User: How does this starting nanobody sit on its target, a ChrR-like cupin domain-containing protein from leotiomyceta?

Target: MAPSTTAEDLVPEPVAAKETTLPERPGTALNTAELQELAFTDKYSAPDVYINEKTDTLWFPWIGPIELKPLRMENRTGTFVVGLRSKVAASLGRHRHRGTVTAITMSGEWGYKEYDWVARPGDWVCENPGVIHTLSVEDNTDIVFTISGTIEFLNDDDSLKFTLDIFSFAKMYYDYCKEKGIKPNDALWH

Nanobody: QVQLVESGGGLVQPGGSLRLSCAASGFTFEKFSINWVRQPPGKGLEWVSGIGLYFNIETYADSVEGRFTIIRDNDKKMVYLQMTSLKTEDTAVYYCAKDGDSSDDWDSDELYFDSEGQGTQVTVSS

Here is the predicted structure of the unmutated complex.
Amino acid sequence: MAPSTTAEDLVPEPVAAKETTLPERPGTALNTAELQELAFTDKYSAPDVYINEKTDTLWFPWIGPIELKPLRMENRTGTFVVGLRSKVAASLGRHRHRGTVTAITMSGEWGYKEYDWVARPGDWVCENPGVIHTLSVEDNTDIVFTISGTIEFLNDDDSLKFTLDIFSFAKMYYDYCKEKGIKPNDALWH
Amino acid sequence: QVQLVESGGGLVQPGGSLRLSCAASGFTFEKFSINWVRQPPGKGLEWVSGIGLYFNIETYADSVEGRFTIIRDNDKKMVYLQMTSLKTEDTAVYYCAKDGDSSDDWDSDELYFDSEGQGTQVTVSS
Repeated sequence: MAPSTTAEDLVPEPVAAKETTLPERPGTALNTAELQELAFTDKYSAPDVYINEKTDTLWFPWIGPIELKPLRMENRTGTFVVGLRSKVAASLGRHRHRGTVTAITMSGEWGYKEYDWVARPGDWVCENPGVIHTLSVEDNTDIVFTISGTIEFLNDDDSLKFTLDIFSFAKMYYDYCKEKGIKPNDALWH
Repeated sequence: QVQLVESGGGLVQPGGSLRLSCAASGFTFEKFSINWVRQPPGKGLEWVSGIGLYFNIETYADSVEGRFTIIRDNDKKMVYLQMTSLKTEDTAVYYCAKDGDSSDDWDSDELYFDSEGQGTQVTVSS
């Protein structure tokens, strides 16, 4: 592993030109180079994100028994994190993702009609882009999806019916908030 | 006043087809998802199908998927349920409903959809 180079090369791992004064950490033995790297990290790192699911977002009805809860909308990547839950078993029509999807199951059972596996609480799923599938959820299912890019919903002949993306879901959330007189949480964007 | 008026029910033999209609008035139709729910004899309400506000995304209960089709016409303020391959288990009073708030009712076993019509009876028997 090579140490970082300087700023003149646009800067894969530049070192700050100037030391910062940081509070002394109890029990640390960091040398000057390590302290300079830490100060650089502190200067350029983004703040952590914390979303309290009960106070900073909300469930809104999407379609039928299915509700959505936005957790994060990453504008630069087109990635959104959304809770999806259903009180009763339901299926969502044929669709295809053009980006990566991961999911963690919070409760219930779900899967895709095209596969034999069933996701249960604690299970992690990664969906490869380009595969056409049909979401099927069981009673009392709650899932957190991280979705990048576009979802293509398809007609029975596999022609394109319409697309959804980060802005489609965000607009649904904002429209629901407007209808209910709730101030939407702009901090969900990054 | 919100009104949802169902029609098109009737008596049909197993394997037959029916098309239900739902006429909506008294609310901004375009702002709500619309659902079909049914009540079989002696049983509680059961969700059948829904069609979304945006992009007309369709959802179906597993028991009807592949046999029923929900259709929305915003210009006419109408929702339809095209039923095919009907089974005796499909016998019920069918209601259309607009979606409600996401509410405190999640922890109950009760399924809630906002608004009520008179329903339309579908009877499937040989």

Reply: All structures and outcomes here are predictions, untested by experiment. Numbering runs sequentially along each chain, without an antibody scheme.

The nanobody's Tyr54, Phe55 and Ile57 cover a hydrophobic patch formed by target Trp62, Ile63, Phe162, Leu164 and Met172. Its framework meets the target loop at Gly64 and Pro65, while its long third binding loop, CDR3, reaches target Glu67, Lys87 and Lys180.

User: What does p.Ser102Arg do in the nanobody?

Reply: Ser102, in CDR3, touches target Trp59 and hydrogen-bonds to Glu67. The substitution is predicted to be tolerated, with no gain, so the start remains the incumbent, the best design so far and the basis for the next mutant. Arginine meets target Pro61 and forms a salt bridge with Glu67, perhaps just trading one set of contacts for another.

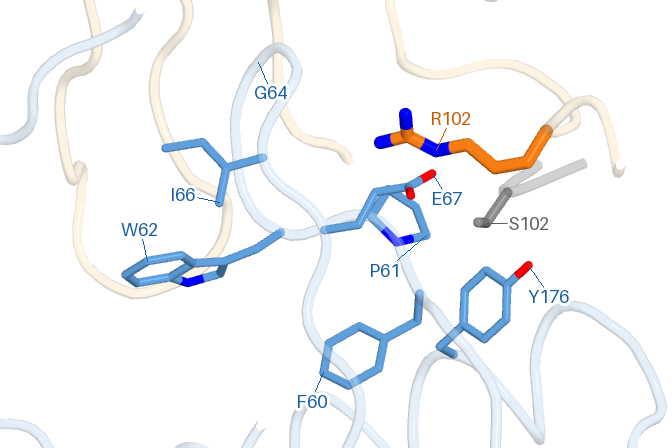
The p.Ser102Arg site, with the old side chain gray, the new one orange and target residues, including Pro61 and Glu67, blue. Only one of the repeated predictions is pictured each time, with dashes for its possible hydrogen bonds; the text counts only contacts that most of the models share.

User: What about p.Ser33Ile, p.Asn35Glu and p.Leu111Met together?

Reply: Ser33 and Asn35 hydrogen-bond to the target backbone at Trp62 and Gly64 respectively, and Leu111 rests on target Val88. This mutant scores far below the incumbent and has no reliable binding mode. Added bulk and charge may disrupt those backbone bonds, though no single substitution can be blamed.

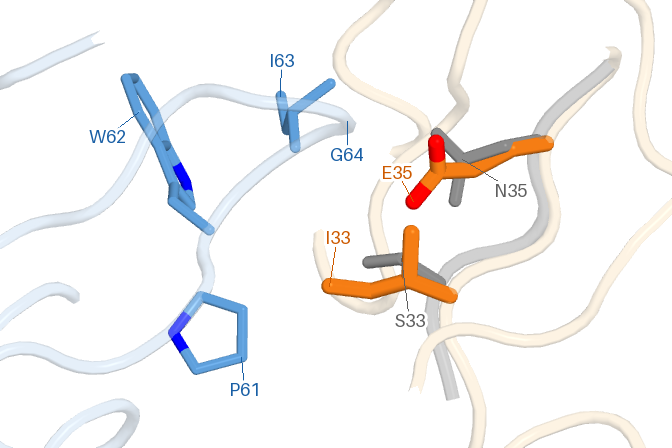
The p.Ser33Ile and p.Asn35Glu sites with target Pro61 through Gly64.

User: And p.Ser102Pro?

Reply: This again replaces the serine touching target Trp59 and Glu67. The mutant is predicted to bind more tightly and becomes the incumbent. Proline lies against target Trp59, Phe60, Pro61 and Glu67. Binder Asp101 and Ser103 gain hydrogen bonds to target Tyr176 and Arg85 respectively, although binder Asn35 loses its own. The ring probably suits this largely nonpolar surface and steadies CDR3.

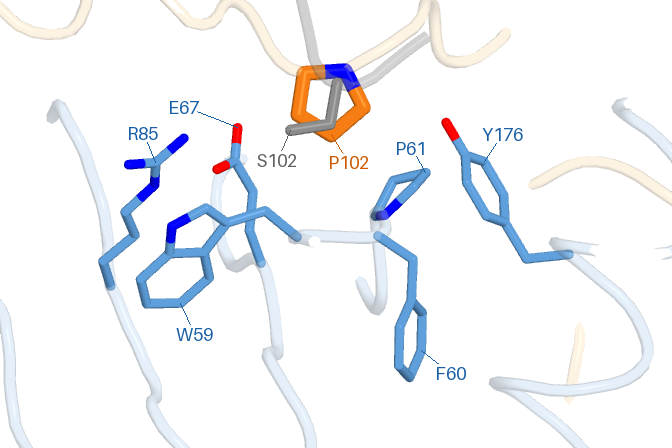
The p.Ser102Pro site with target Trp59, Phe60, Pro61 and Glu67.

User: How does p.Asn35Arg fare?

Reply: Asn35 now only grazes target Gly64. Arginine is predicted to be severely damaging, leaving the nanobody's placement uncertain. There may be no room for a long, charged side chain beside this target loop.

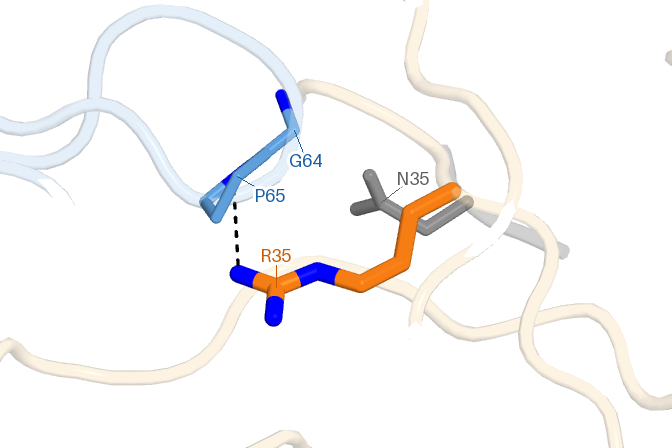
The p.Asn35Arg site with target Gly64 and Pro65.

User: What happens with p.Pro102Gly?

Reply: Pro102 sits against target Trp59 through Pro61, plus Glu67. Glycine is predicted to diminish binding, so proline stays. No dependable structure emerges, but glycine plausibly sacrifices both the ring's packing surface and its rigidity.

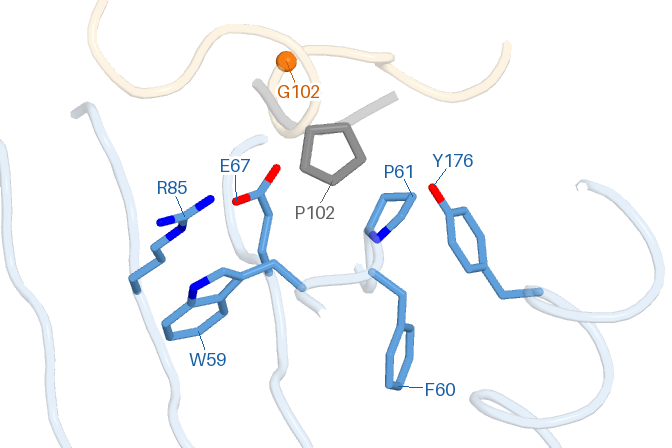
The p.Pro102Gly site with target Trp59, Phe60 and Pro61.

User: And p.Phe113Ser?

Reply: Binder Phe113, near the end of CDR3, leans on target Gly64. The mutant scores below the incumbent. Serine makes no lasting target contact, suggesting that it is too small and polar to replace the aromatic ring against that loop.

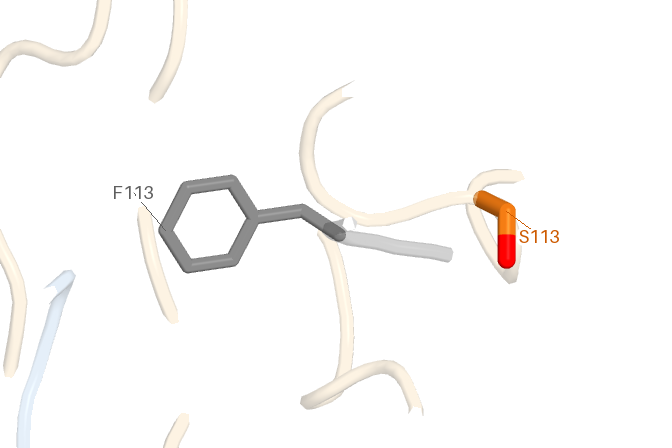
The p.Phe113Ser site, with the old binder laid onto the new pose and no target residue close enough to draw.

User: What does p.Tyr112Arg do?

Reply: Tyr112 touches and hydrogen-bonds to target Glu67. The substitution is predicted to boost binding greatly and is carried forward. Arginine forms a salt bridge with Glu67, lies against target Pro61 and hydrogen-bonds to the backbone of Gly64 and Pro65. Neighbouring binder Phe113 also gains contact with Pro65. The likely advantage is that arginine's positive tip has enough donors to serve both the acid and the backbone carbonyls.

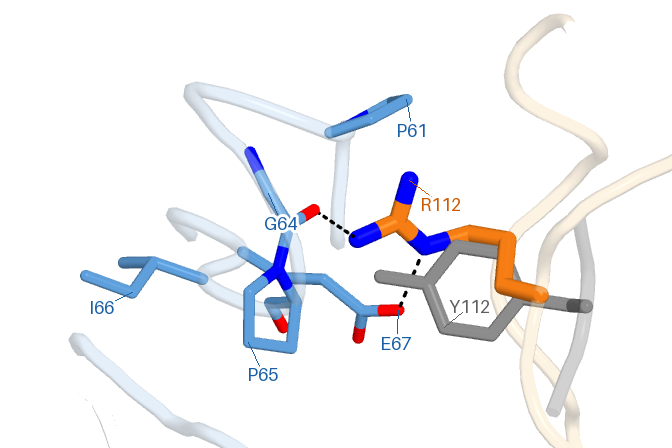
The p.Tyr112Arg site with target Pro61, Gly64, Pro65 and Glu67.

User: How about p.Phe55Leu, p.Gly100Lys and p.Asp101Tyr?

Reply: Phe55 covers target Phe162 and Leu164, Gly100 brushes target Pro61, and Asp101 pairs with target Lys180. This mutant is predicted to bind much more weakly. Leucine keeps the hydrophobic contacts and lysine still only brushes Pro61, but tyrosine loses the salt bridge, and binder Ser103 no longer bonds to target Arg85. Disturbance of CDR3 is a plausible cause, though the effects are not separated.

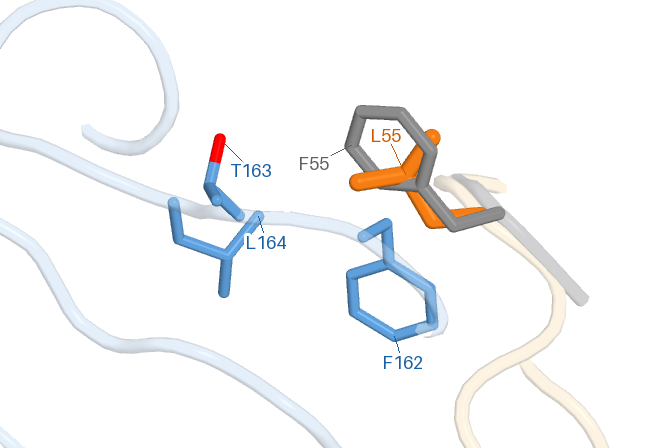
The p.Phe55Leu site with target Phe162, Thr163 and Leu164.

User: And p.Phe32Tyr, p.Leu53Tyr and p.Phe55Met?

Reply: Phe32 just reaches target Glu179, Leu53 has no steady partner, and Phe55 lies on target Phe162 and Leu164. The mutant scores about level with the incumbent, which stays. Tyr32 hydrogen-bonds to Glu179, Tyr53 skims target Met172, and Met55 keeps only Phe162. Binder Tyr54 trades its bond to target Asp175 for packing against Leu164 and Ser168, so gains and losses may cancel.

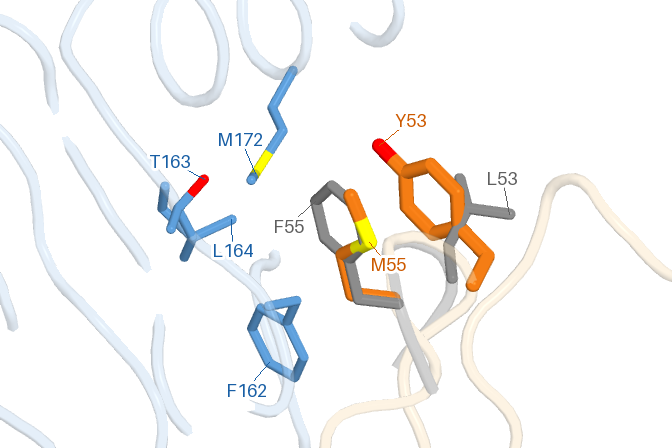
The p.Phe55Met and p.Leu53Tyr sites with target Phe162, Leu164 and Met172.

User: What if p.Ile34Met accompanies p.Leu53Tyr and p.Phe55Met?

Reply: Neither Ile34 nor Leu53 holds a target contact, while Phe55 rests on target Phe162 and Leu164. This combination is predicted to be advantageous, and all three substitutions enter the incumbent. Tyr53 takes over the hydrogen bond to target Asp175 from binder Tyr54, which again settles against target Leu164 and Ser168. Met55 keeps both hydrophobic partners, and binder Ile57 adds target Phe153. Met34 has no steady target contact, so any contribution from it is presumably indirect.

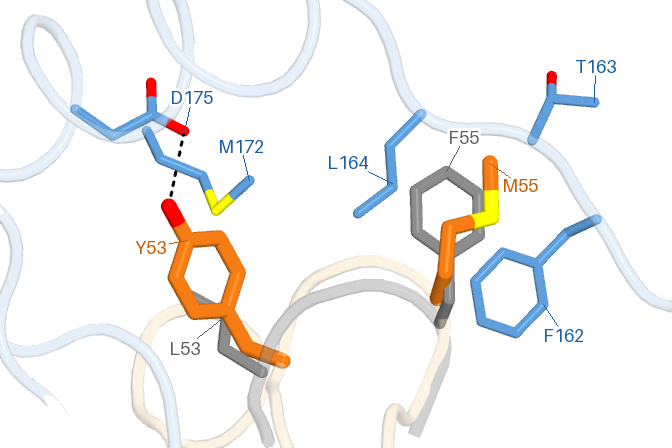
The p.Phe55Met and p.Leu53Tyr sites with target Phe162, Leu164 and Asp175.

User: What comes of p.Gly50Met, p.Trp106Glu and p.Ser108Ile?

Reply: Gly50 lightly touches target Gly64. Trp106 spans target Arg85 through Lys87, and both it and binder Ser108 make backbone hydrogen bonds with Lys87. The set is predicted to diminish binding sharply, with no trustworthy arrangement of the complex. Lost tryptophan packing or crowding at position 50 could be responsible.

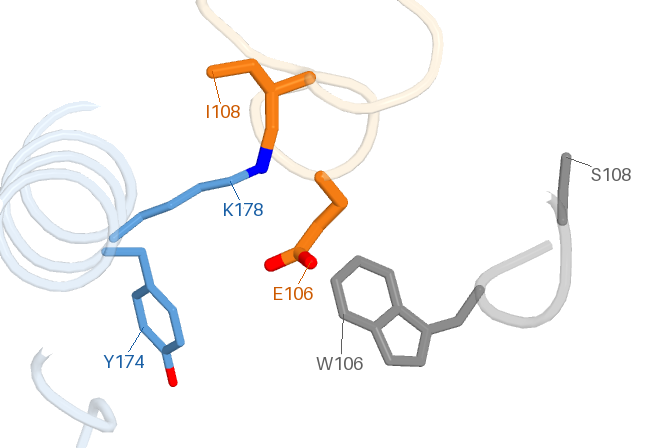
The p.Trp106Glu and p.Ser108Ile sites with target Tyr174 and Lys178, the old binder laid onto the new pose.

User: And p.Tyr53Ala?

Reply: Tyr53 hydrogen-bonds to target Asp175. With alanine, the nanobody is predicted to bind more weakly. The short side chain finds no stable partner, which supports a role for tyrosine's reach and hydroxyl at this target helix.

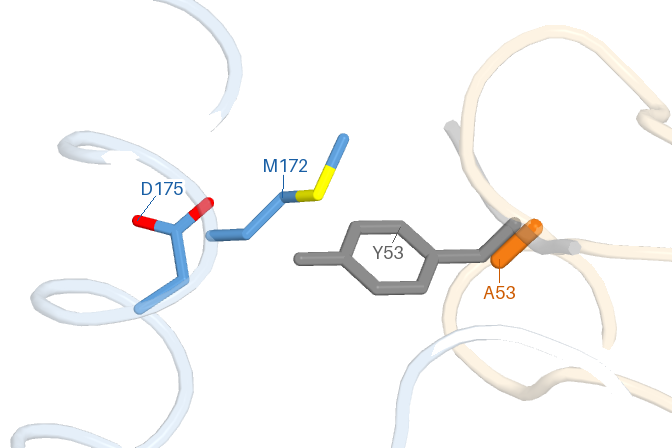
The p.Tyr53Ala site with target Met172 and Asp175.

User: What about p.Ser33Arg, p.Asp101Asn and p.Ser103Phe?

Reply: Ser33 bonds to the backbone of target Trp62, Asp101 engages target Tyr176 and Lys180, and Ser103 makes a backbone hydrogen bond with target Arg85. The mutant scores far below the incumbent and cannot be placed with confidence. Two small residues become bulky and a paired charge disappears, and any of these changes might upset the fit.

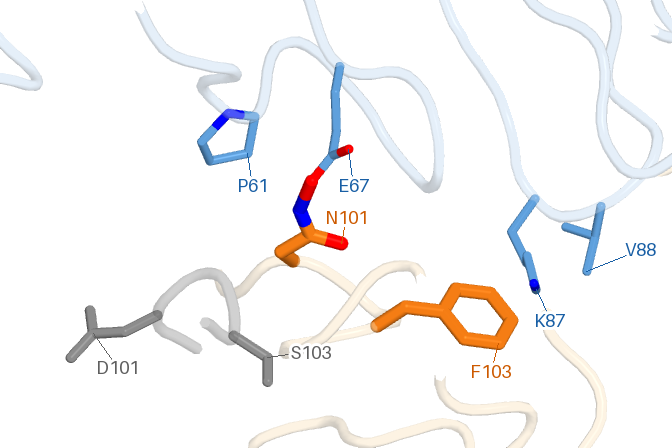
The p.Asp101Asn and p.Ser103Phe sites with target Pro61, Glu67, Lys87 and Val88, the old binder laid onto the new pose.

User: How does p.Gly50Ile do alone?

Reply: Gly50 makes only glancing contact with target Gly64. Isoleucine is predicted to be highly damaging, and no convincing complex results. Glycine's value here probably lies in the space it leaves for the target loop, which a branched side chain would fill.

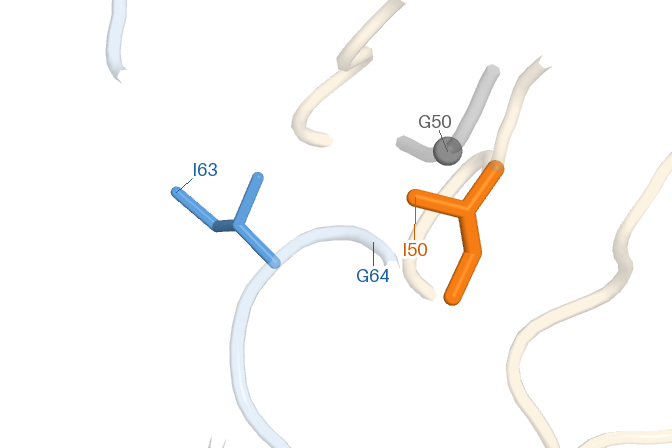
The p.Gly50Ile site with target Ile63 and Gly64.

User: And p.Arg112His?

Reply: Arg112 touches target Pro61, pairs with Glu67 and bonds to the backbone of Gly64 and Pro65. Histidine is predicted to be tolerated, scoring about the same, so arginine stays. The ring contacts target Pro61 and Pro65 and hydrogen-bonds to Glu67 and the Gly64 backbone. Bridging the acid and the loop may therefore matter more than having a salt bridge.

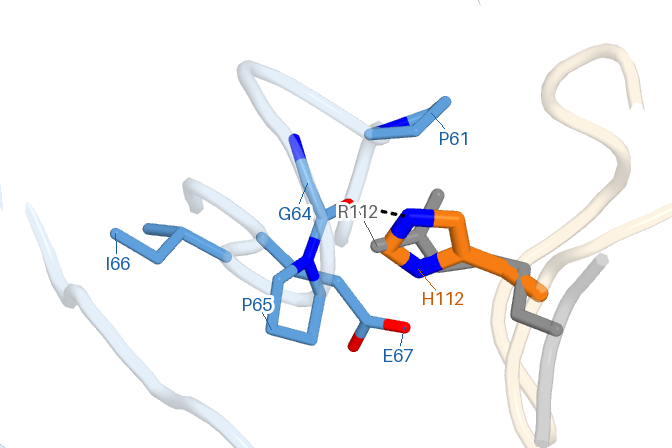
The p.Arg112His site with target Pro61, Gly64, Pro65 and Glu67.

User: What do p.Phe32Tyr, p.Asp101Pro and p.Ser103Asp do together?

Reply: Phe32 rests on target Glu179, Asp101 holds target Tyr176 and Lys180, and Ser103 bonds to target Arg85. The mutant is predicted to bind more weakly. Tyr32 hydrogen-bonds to Glu179 and Asp103 gains a salt bridge with target Lys87, but Pro101 has no steady partner, and binder Tyr53 and Arg112 lose some hydrogen bonding. Those losses seem to outweigh the gains.

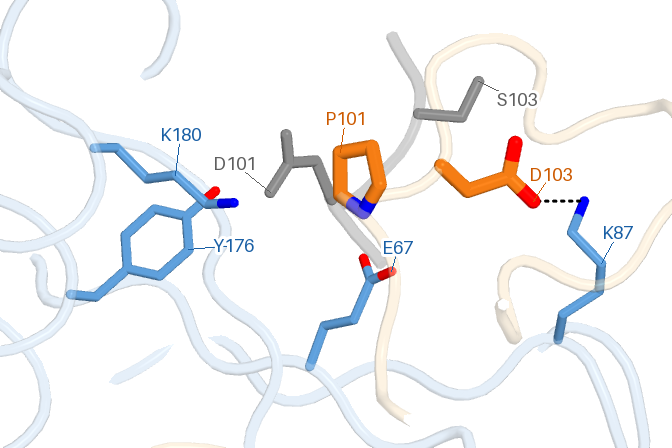
The p.Ser103Asp and p.Asp101Pro sites with target Glu67, Lys87, Tyr176 and Lys180.

User: And p.Thr59Phe?

Reply: Binder Thr59 sits against target Ile63. This mutant scores below the incumbent. Phenylalanine keeps Ile63 and adds target Ile66 and Leu92, while binder Trp47 loses target Val88, and a hydrogen bond to target Ser91 passes from binder Glu65 to Asp62. The ring may displace its neighbours, but the contacts do not clearly explain the drop.

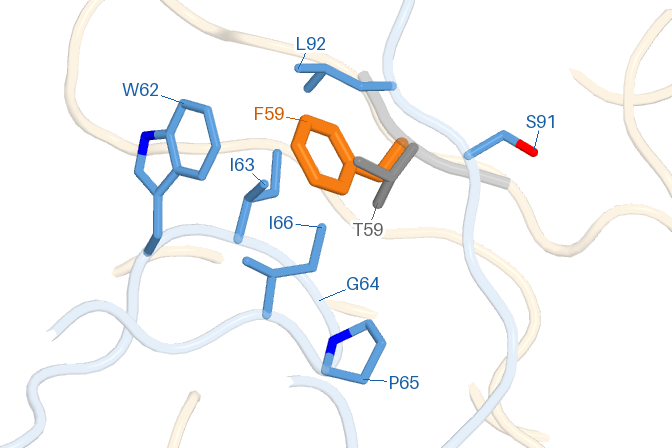
The p.Thr59Phe site with target Ile63, Ile66 and Leu92.

User: Which design is best overall?

Reply: The mutant carrying p.Ile34Met, p.Leu53Tyr, p.Phe55Met, p.Ser102Pro and p.Tyr112Arg scores far above the start and has a confidently predicted interface.

Its sequence is: QVQLVESGGGLVQPGGSLRLSCAASGFTFEKFSMNWVRQPPGKGLEWVSGIGYYMNIETYADSVEGRFTIIRDNDKKMVYLQMTSLKTEDTAVYYCAKDGDPSDDWDSDELRFDSEGQGTQVTVSS

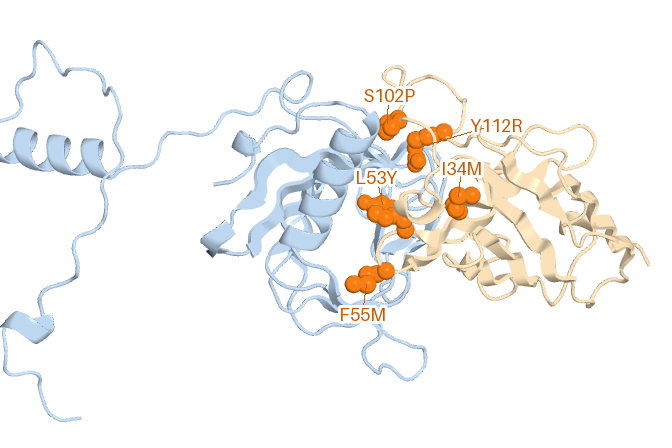
The whole final complex, with the target pale blue, the binder pale orange and side chains that differ from the start as orange spheres.

User: What does this target want from a binder?

Reply: The predictions favor a close fit along target Trp59 through Glu67. That means proline at binder position 102, phenylalanine at 113, and arginine or histidine at 112 to bond with both Glu67 and the loop backbone. They also favor tyrosine at 53 for target Asp175, with hydrophobic side chains at 54, 55 and 57 over the patch around target Phe162 and Leu164.

Binder Ser33, Asp101 and Trp106 look worth keeping for their backbone bond, salt bridge and broad packing respectively, although that evidence comes from combined substitutions. The predictions argue against bulk at binder positions 35, 50 and 59, where the target approaches closely and even a side chain that adds contacts can make a poorer design.